Scientist: The target is a glycine N-acyltransferase-like protein: MLVLNCSTKLLILEKMLKSCFPESLKVYGAVMNINRGNPFQKEVVLDSWPDFKAVITRRQREAETDNLDHYTNAYAVFYKDVRAYRQLLEECDVFNWNQVFQIQGLQSELYDVSKAVANSKQLNVKLTSFKAVHLSPVSTLPDTSFASIGLLKSLHAEFLPCRFHRLILTPATFFGLPHL

The starting antibody Fv is: VH: EVKLHQSGAELVNPGASVKISCKAPGYKNGNYILEWVKQRPGHGLEWIGEIYPVISDTNYNEKFKDKATFTADTSSNTAYMQLSSLTSDDSAVYYCAKSSFSYWGQGTTVTVSS VL: DIELTQSPSSMYASLGERVTITCKASQDVYSILNWFQQKPGKSPKTLIYHADNLLDGVPSRFSGSGSGQDYSLIISSLEFEDMGIYYCLQFEYFPRTFGGGTKLELK

Computed backbone of the complex, before any changes:
């Protein structure tokens, strides 16, 4: 995995993601927020650079302070090759599997691949899919804010040729918050 | 076990303000969502709003927009709710909740005297 | 605002009985619904998280089910300490809303 945190490279990534609309829209919105003050304390993770085949946005480790808050524990996913996404899922320390969280994306294979890996790690997965949903033009709430998630049906919505997928992942052995 | 500790009971005069605290030791940098809830006999439970301290983002129930104000001190992991212009309708038990409403504070009783 | 309608509003049940409490939402809340118990003079205690996930430390006789608009809390075998008021709560939509409660009393 690679963590991309250079502002110039993030601008290049924004342009590359634009060429992959609509499937890349969730990652695109998160990357824009990361590169513009990073108010949600997130970071970009790729399989390779500049020729990436999978990209995710995730919370920075120090920001993961609430194991039960699926709104704030959110990953946005885009891939050009689902096998590269599967490798990121399986790679150590890319995803934090010891919490309640969500995975979001616009691609049809997202659920099956994510569920297969999650089940092998003893997590349950609940899928919600929406027709004709596009969240968040550039000037609105961040893609990963709890307000954006809670307003999926009330924001600027455009009909898309793809579905928005929200996977909520819950460890099969449910935990309280970590002792701090 | 998660402990949310709220400030003690308040007896206040009409027209005054009160500030209720909610502390969750061990949580730093304000990177959590805290919920505020009102409970009165005969009126059930009402969501007042929530705060996400790290970005100072708040969402208020429209019914409480002019009544409640949320703040937080991220260095002490303490969130505050101020209730203003108190009336008898504000007499209630107030709860904070965290972790997607999985953990609740012990409650703070506010009594507005006549 | 999402209206949550609980049924029944109150009930009597015997020790060892299977109890089912329902919560109907005015629109799909996508399983973003919790169940909690409140005893007189006590703070709420969450039992079920996201429709069907049992919170750590909650007895296994409690379970949740449902999706869409229709959710249920089930107590497989009622015990004395289960008396109190049970609430559902949705937090998919703003404002967050609560059911009216179900008072469970021992017969």
């Amino acid at each position: 995995m690679l963590v991309l945190n250079c502002s110039t490279k993030l601008l290049i990534l924004e342009k590359m993601l634009k060429s992959c609309f609509p499937e890349s829209l969730k990652v695109y919105g998160a990357v824009m927020n990361i590169n513009r003050g990073n108010p949600f304390q997130k970071e970009v993770v790729l399989d390779s650079w500049p020729d990436f085949k999978a990209v995710i946005t995730r919370r920075q480790r120090e920001a993961e302070t609430d194991n039960l808050d699926h709104y704030t524990n959110a990953y946005a996913v885009f891939y050009k090759d689902v096998r590269a996404y599967r490798q990121l899922l399986e790679e150590c320390d890319v995803f934090n599997w010891n919490q309640v969280f969500q995975i979001q994306g616009l691609q049809s294979e997202l659920y099956d691949v994510s569920k297969a890996v999650a089940n092998s790690k003893q997590l349950n997965v609940k899928l919600t899919s929406f027709k004709a949903v596009h969240l968040s033009p550039v000037s609105t709430l961040p893609d990963t804010s709890f307000a954006s998630i809670g307003l999926l049906k009330s924001l600027h919505a455009e009909f898309l040729p793809c579905r928005f997928h929200r996977l909520i992942l819950t460890p099969a052995t449910f935990f309280g918050l970590p002792h701090l | 076990e998660v402990k949310l500790h709220q400030s003690g009971a308040e007896l206040v005069n009409p027209g005054a303000s009160v500030k209720i605290s909610c502390k969750a030791p061990g949580y730093k940098n304000g990177n959590y969502i805290l919920e505020w809830v009102k409970q009165r006999p005969g009126h059930g439970l009402e969501w007042i709003g929530e705060i996400y301290p790290v970005i100072s983002d708040t969402n208020y129930n429209e019914k409480f927009k002019d009544k409640a104000t949320f703040t937080a001190d991220t260095s002490s992991n303490t969130a505050y709710m101020q209730l203003s212009s108190l009336t008898s309708d504000d007499s209630a038990v107030y709860y904070c909740a965290k972790s997607s409403f999985s953990y609740w504070g012990q409650g703070t009783t506010v009594t507005v005297s006549s | 605002d999402i209206e949550l309608t609980q049924s029944p509003s109150s009930m009597y049940a015997s020790l060892g009985e299977r109890v089912t409490i329902t919560c109907k939402a005015s629109q799909d809340v996508y399983s973003i619904l919790n169940w909690f118990q409140q005893k007189p003079g006590k703070s709420p205690k969450t039992l079920i998280y996201h429709a069907d996930n049992l919170l750590d430390g909650v007895p296994s006789r409690f379970s949740g089910s449902g999706s869409g608009q229709d959710y249920s809390l089930i107590i497989s075998s009622l015990e004395f300490e289960d008396m109190g008021i049970y609430y559902c709560l949705q937090f998919e939509y703003f404002p967050r809303t609560f059911g009216g409660g179900t008072k469970l009393e021992l017969k």

Where do they meet?

Colleague: Numbering sequentially along each chain, the heavy CDRs sit mainly against the target loop from T65 to T72. The light chain shares that loop and reaches strand residues K126, F130 and R166. All structures and binding effects here come from computation, not measurement.

Scientist: The first trial is light S31G, in CDR-L1. What happens?

Colleague: It gives a predicted loss. Serine rests against target K126, which glycine hardly reaches, and light Y49 loses its hydrogen bond to the target L68 backbone. Removing the side chain may loosen the fit.

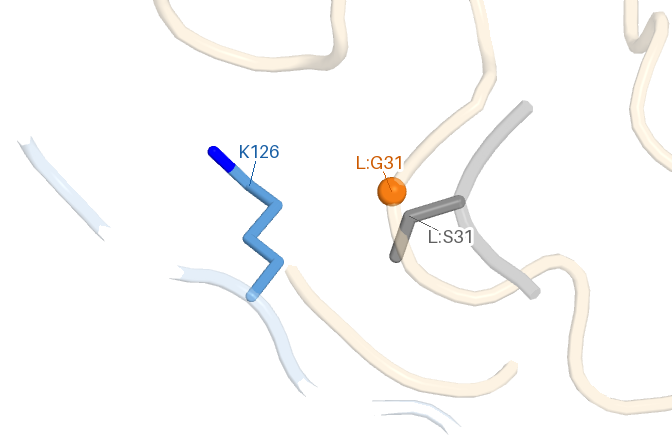
Light S31G near target K126, with the old side chain gray, the new one orange and target residues blue. In every panel, a dashed line is a polar contact in that particular model; some don't hold up in repeat predictions, and the text doesn't count them.

Scientist: And heavy S100Y, in CDR-H3?

Colleague: That is predicted to weaken binding sharply. Serine hydrogen-bonds to the target L68 backbone, while the tyrosine variant has no reliable placement. There is probably too little room for a ring.

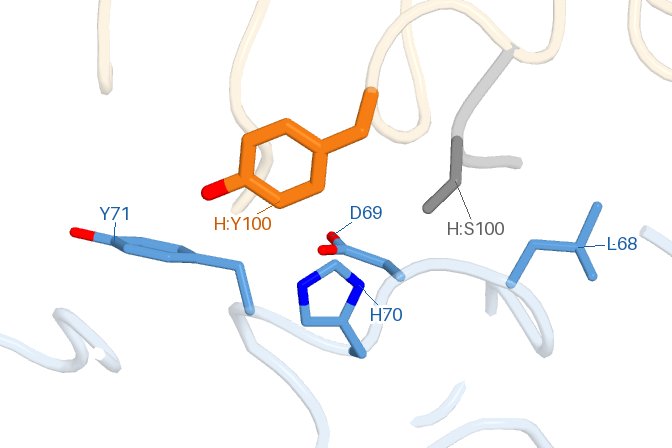
Heavy S100Y with target L68, D69, H70 and Y71.

Scientist: What about light I32L/H50N, in CDR-L1 and CDR-L2?

Colleague: The pair badly underperforms in silico. Both original residues lie against target H70, and light H50 also hydrogen-bonds to it and to K126. The variant's position is uncertain, so I can't assign blame, but disturbing the fit around H70 is a plausible cause.

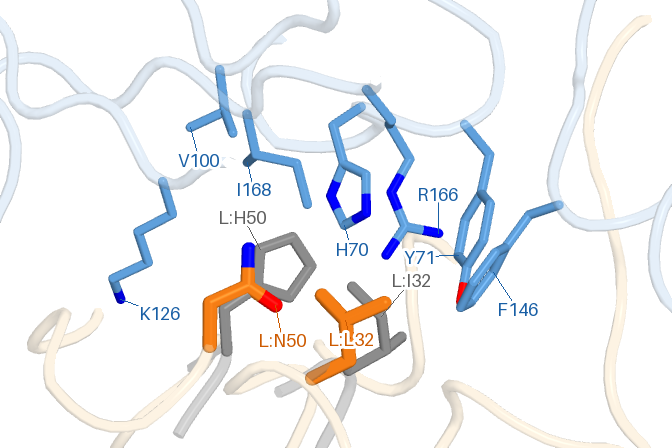
Light I32L/H50N around target H70, K126 and I168.

Scientist: How does heavy I33F with light Y30I/L55D/F94L fare?

Colleague: It brings a large predicted loss. Originally, heavy I33 touches target Y71, T72 and F146, while light Y30, L55 and F94 meet target F130, F174 and F146, respectively. These are largely nonpolar contacts, which aspartate would suit poorly, but no dependable complex emerges and no single substitution can be blamed.

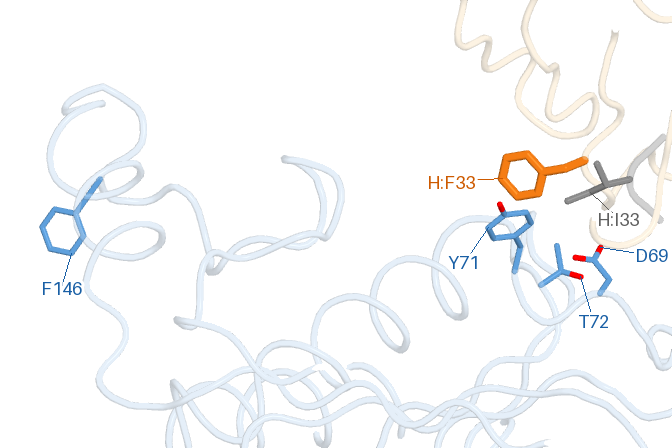
Heavy I33F with target Y71, T72 and F146.

Scientist: Next is heavy S102N with light Y93H, one in each CDR3.

Colleague: Together they are predicted to boost binding greatly, and become the running best. Asparagine settles against target L68, which serine only grazes, while light position 93 has no lasting contact either way. Heavy S100 gains a hydrogen bond to target D69, though light Y49 and F91 lose contacts. These mixed changes don't readily explain so large a gain.

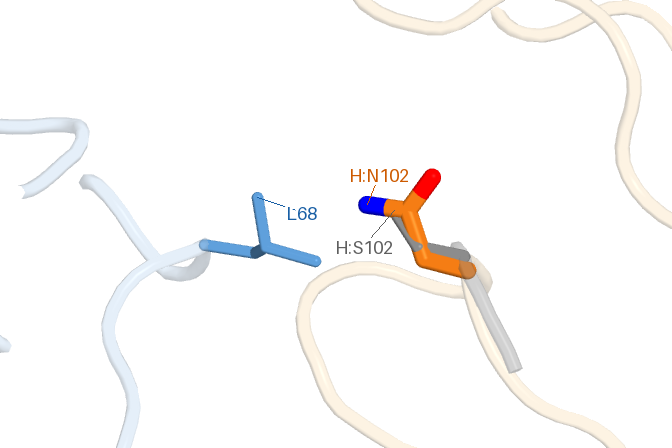
Heavy S102N beside target L68.

Scientist: And heavy I33Y, in CDR-H1?

Colleague: It is predicted to bind better, so it is carried forward. In the previous best, isoleucine touches only target T72, whereas tyrosine covers Y71 too. Heavy K98 gains a salt bridge with target D66, and light F91 shifts from target Y71 to H70. The broader ring may fit this loop better.

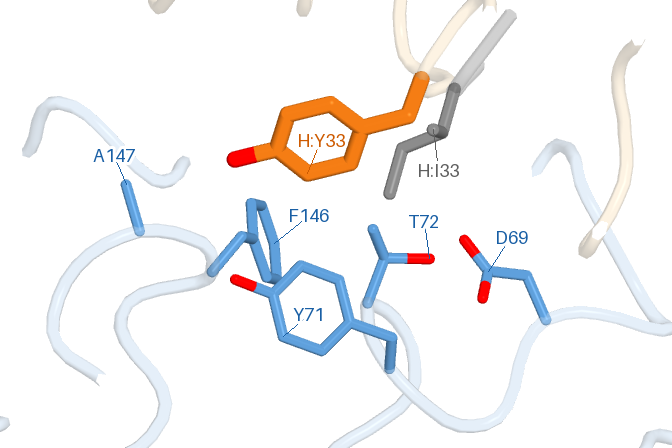
Heavy I33Y near target Y71 and T72.

Scientist: What does heavy N31I do in the same CDR?

Colleague: It is predicted to diminish binding. Both residues touch target A63 and hydrogen-bond to T65 through their own backbone, so the local contacts don't explain it. Elsewhere, heavy Y27 loses touch with target L180. The polar surroundings may simply suit an amide better.

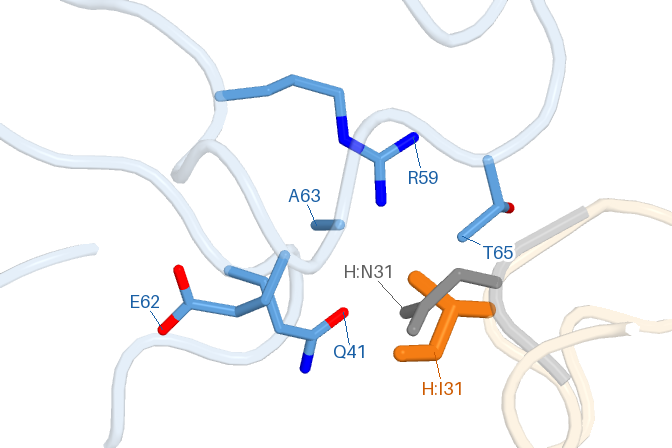
Heavy N31I among target Q41, R59, A63 and T65.

Scientist: How about heavy V54S/F101Y/N102S with light D56I?

Colleague: This set outperforms the running best in silico and replaces it. In CDR-L2, isoleucine lies against target F174 and F175, where aspartate has no stable contact. Heavy position 54 still just brushes target Q41, 101 stays uninvolved, and the restored S102 eases off L68. Heavy S100 trades its bond to target D69 for one to the L68 backbone. The hydrophobic contact is an appealing explanation, though it isn't tested alone.

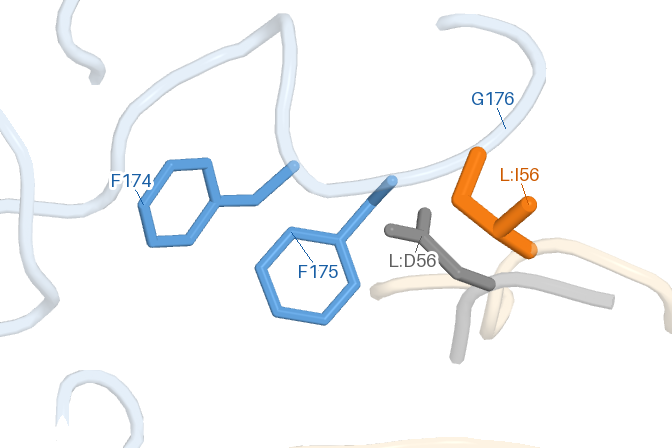
Light D56I with target F174, F175 and G176.

Scientist: Then heavy S54R with light E92Y, in CDR-H2 and CDR-L3?

Colleague: The result is a predicted loss. Arginine gains a hydrogen bond to target Q41, but tyrosine turns the salt bridge with target R166 into a hydrogen bond, and light Y30 leaves target F130. The new contact apparently doesn't compensate, though the two substitutions can't be separated.

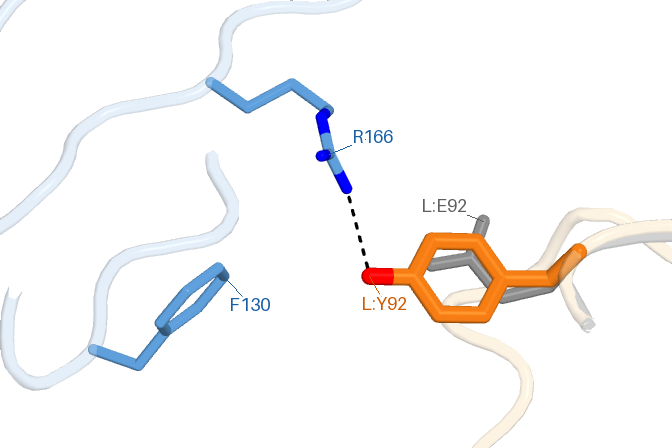
Light E92Y near target F130 and R166.

Scientist: What comes of heavy Y27I/S99I with light Y30F/Y49G?

Colleague: They are predicted to bind far worse. Heavy I99 touches target Y71 but gives up serine's hydrogen bonds to D66. Glycine at light framework position 49 abandons target L68, V100 and F175. Light F30 keeps tyrosine's contacts, and heavy position 27 has little to lose. The antibody shifts, probably because positions 99 and 49 no longer hold the target loop.

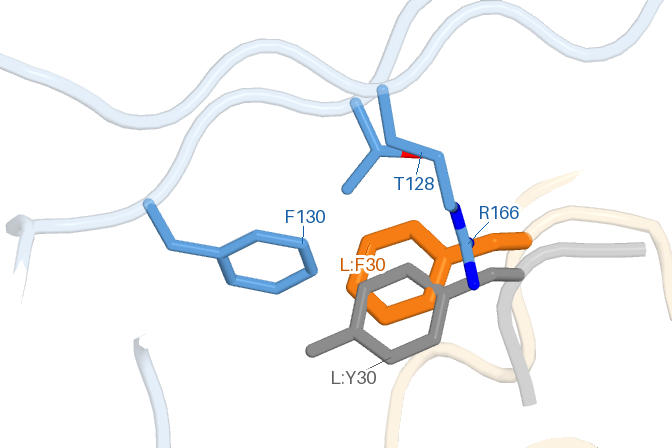
Light Y30F with target T128, F130 and R166.

Scientist: And light F94I, in CDR-L3?

Colleague: Predicted binding is essentially unchanged, and the running best stays. Phenylalanine's contact with target Y71 disappears, as does light I32's with target I168, suggesting that neither is essential.

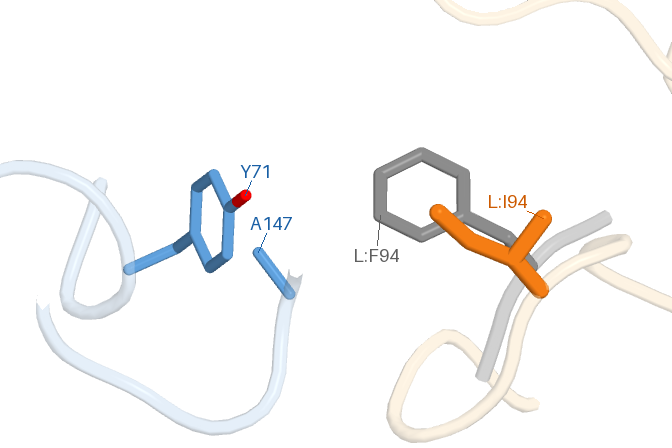
Light F94I near target Y71 and A147.

Scientist: What about light S31R/I32E, neighbours in CDR-L1?

Colleague: They are predicted to weaken binding severely. Glutamate swaps isoleucine's packing on target H70 and I168 for a hydrogen bond to H70 and a salt bridge with R166. Arginine puts positive charge beside target K126, and heavy N31 loses hydrogen bonds to target Q41 and T65. Repulsion and the cost of burying a charge may outweigh the new bridge.

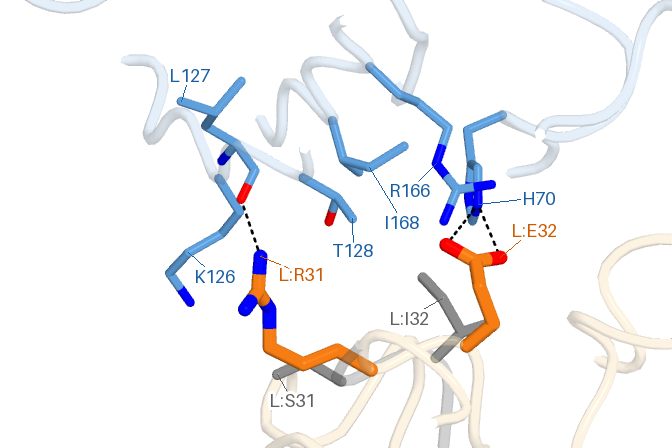
Light S31R/I32E with target H70, K126, R166 and I168.

Scientist: How does heavy S99D fare, in CDR-H3?

Colleague: There is a large predicted loss. Serine hydrogen-bonds to target D66 and touches L68, whereas aspartate ends up only skimming target D51 and K53 as the antibody moves. It would likely repel D66 and, like isoleucine, it lacks serine's hydrogen-bond-donating hydroxyl.

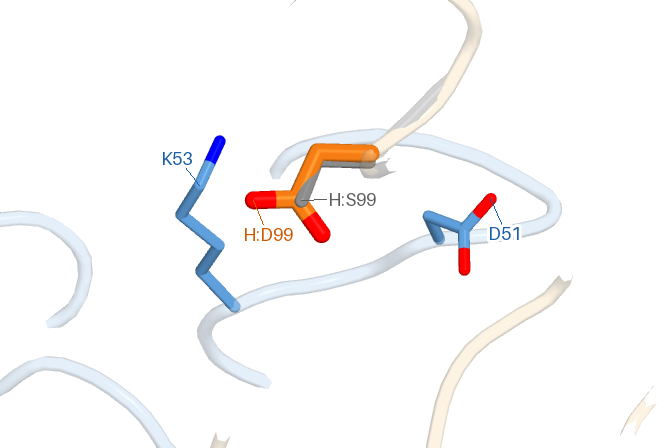
Heavy S99D near target D51 and K53, with the old binder overlaid on the new pose.

Scientist: And light S31W/E92Q?

Colleague: The pair performs about equally in silico, so it isn't kept. Tryptophan leans on target K126, which serine now scarcely touches, and glutamine replaces the salt bridge to target R166 with a hydrogen bond. Light S60 also reaches target P178. These effects may cancel, or each may be small.

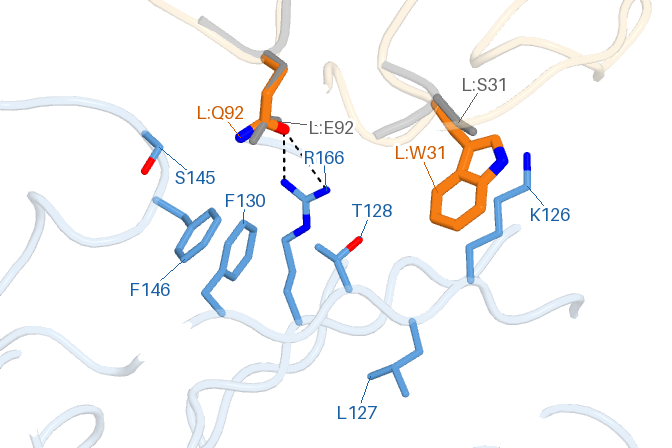
Light S31W/E92Q with target K126, F130 and R166.

Scientist: What does light F94W do?

Colleague: It makes no appreciable difference to predicted binding and isn't adopted. Tryptophan only grazes target Y71, where phenylalanine sits snugly. As with isoleucine, weakening that contact seems to cost little.

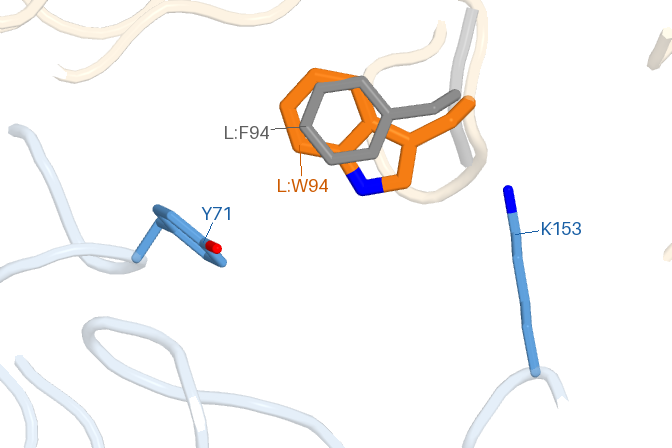
Light F94W near target Y71 and K153.

Scientist: Which design is best overall?

Colleague: The one carrying heavy I33Y/V54S/F101Y and light D56I/Y93H, with heavy 102 back to serine. It is predicted to bind far better than the start, with a confidently modelled interface.

Its sequence is: VH: EVKLHQSGAELVNPGASVKISCKAPGYKNGNYYLEWVKQRPGHGLEWIGEIYPSISDTNYNEKFKDKATFTADTSSNTAYMQLSSLTSDDSAVYYCAKSSYSYWGQGTTVTVSS VL: DIELTQSPSSMYASLGERVTITCKASQDVYSILNWFQQKPGKSPKTLIYHADNLLIGVPSRFSGSGSGQDYSLIISSLEFEDMGIYYCLQFEHFPRTFGGGTKLELK

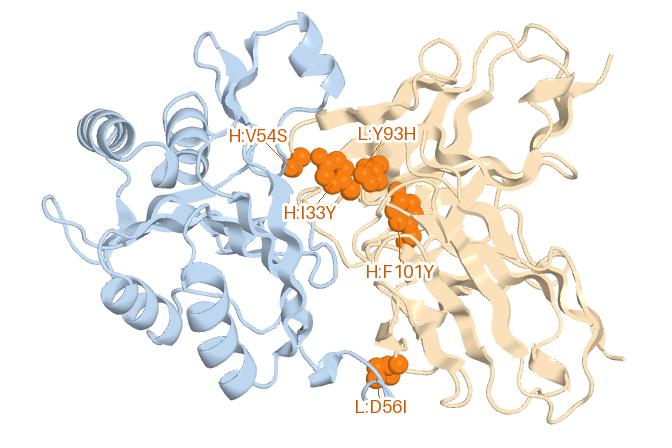
The final complex, with the target pale blue, the binder pale orange and side chains that differ from the start as orange spheres.

Scientist: So what does this target want from a binder?

Colleague: The predictions favor a close fit along the target loop from T65 to T72. That means small hydroxyl side chains at heavy 99 and 100 for target D66 and the L68 backbone, with heavy K98 supplying a positive charge. They also favor asparagine at heavy 31 and tyrosine at heavy 33.

On the light chain, the evidence comes mostly from combined substitutions. It supports keeping I32 and H50 around target H70, Y49 against L68, and hydrophobic residues at 55 and 56 near F174 and F175. Light E92 complements target R166, although glutamine may serve, and light 94 is tolerant.

The predictions argue against bulk at heavy 100, an acid facing target D66 and glycine at light 31. Less certainly, they discourage positive charge beside target K126 and a charged replacement for light I32.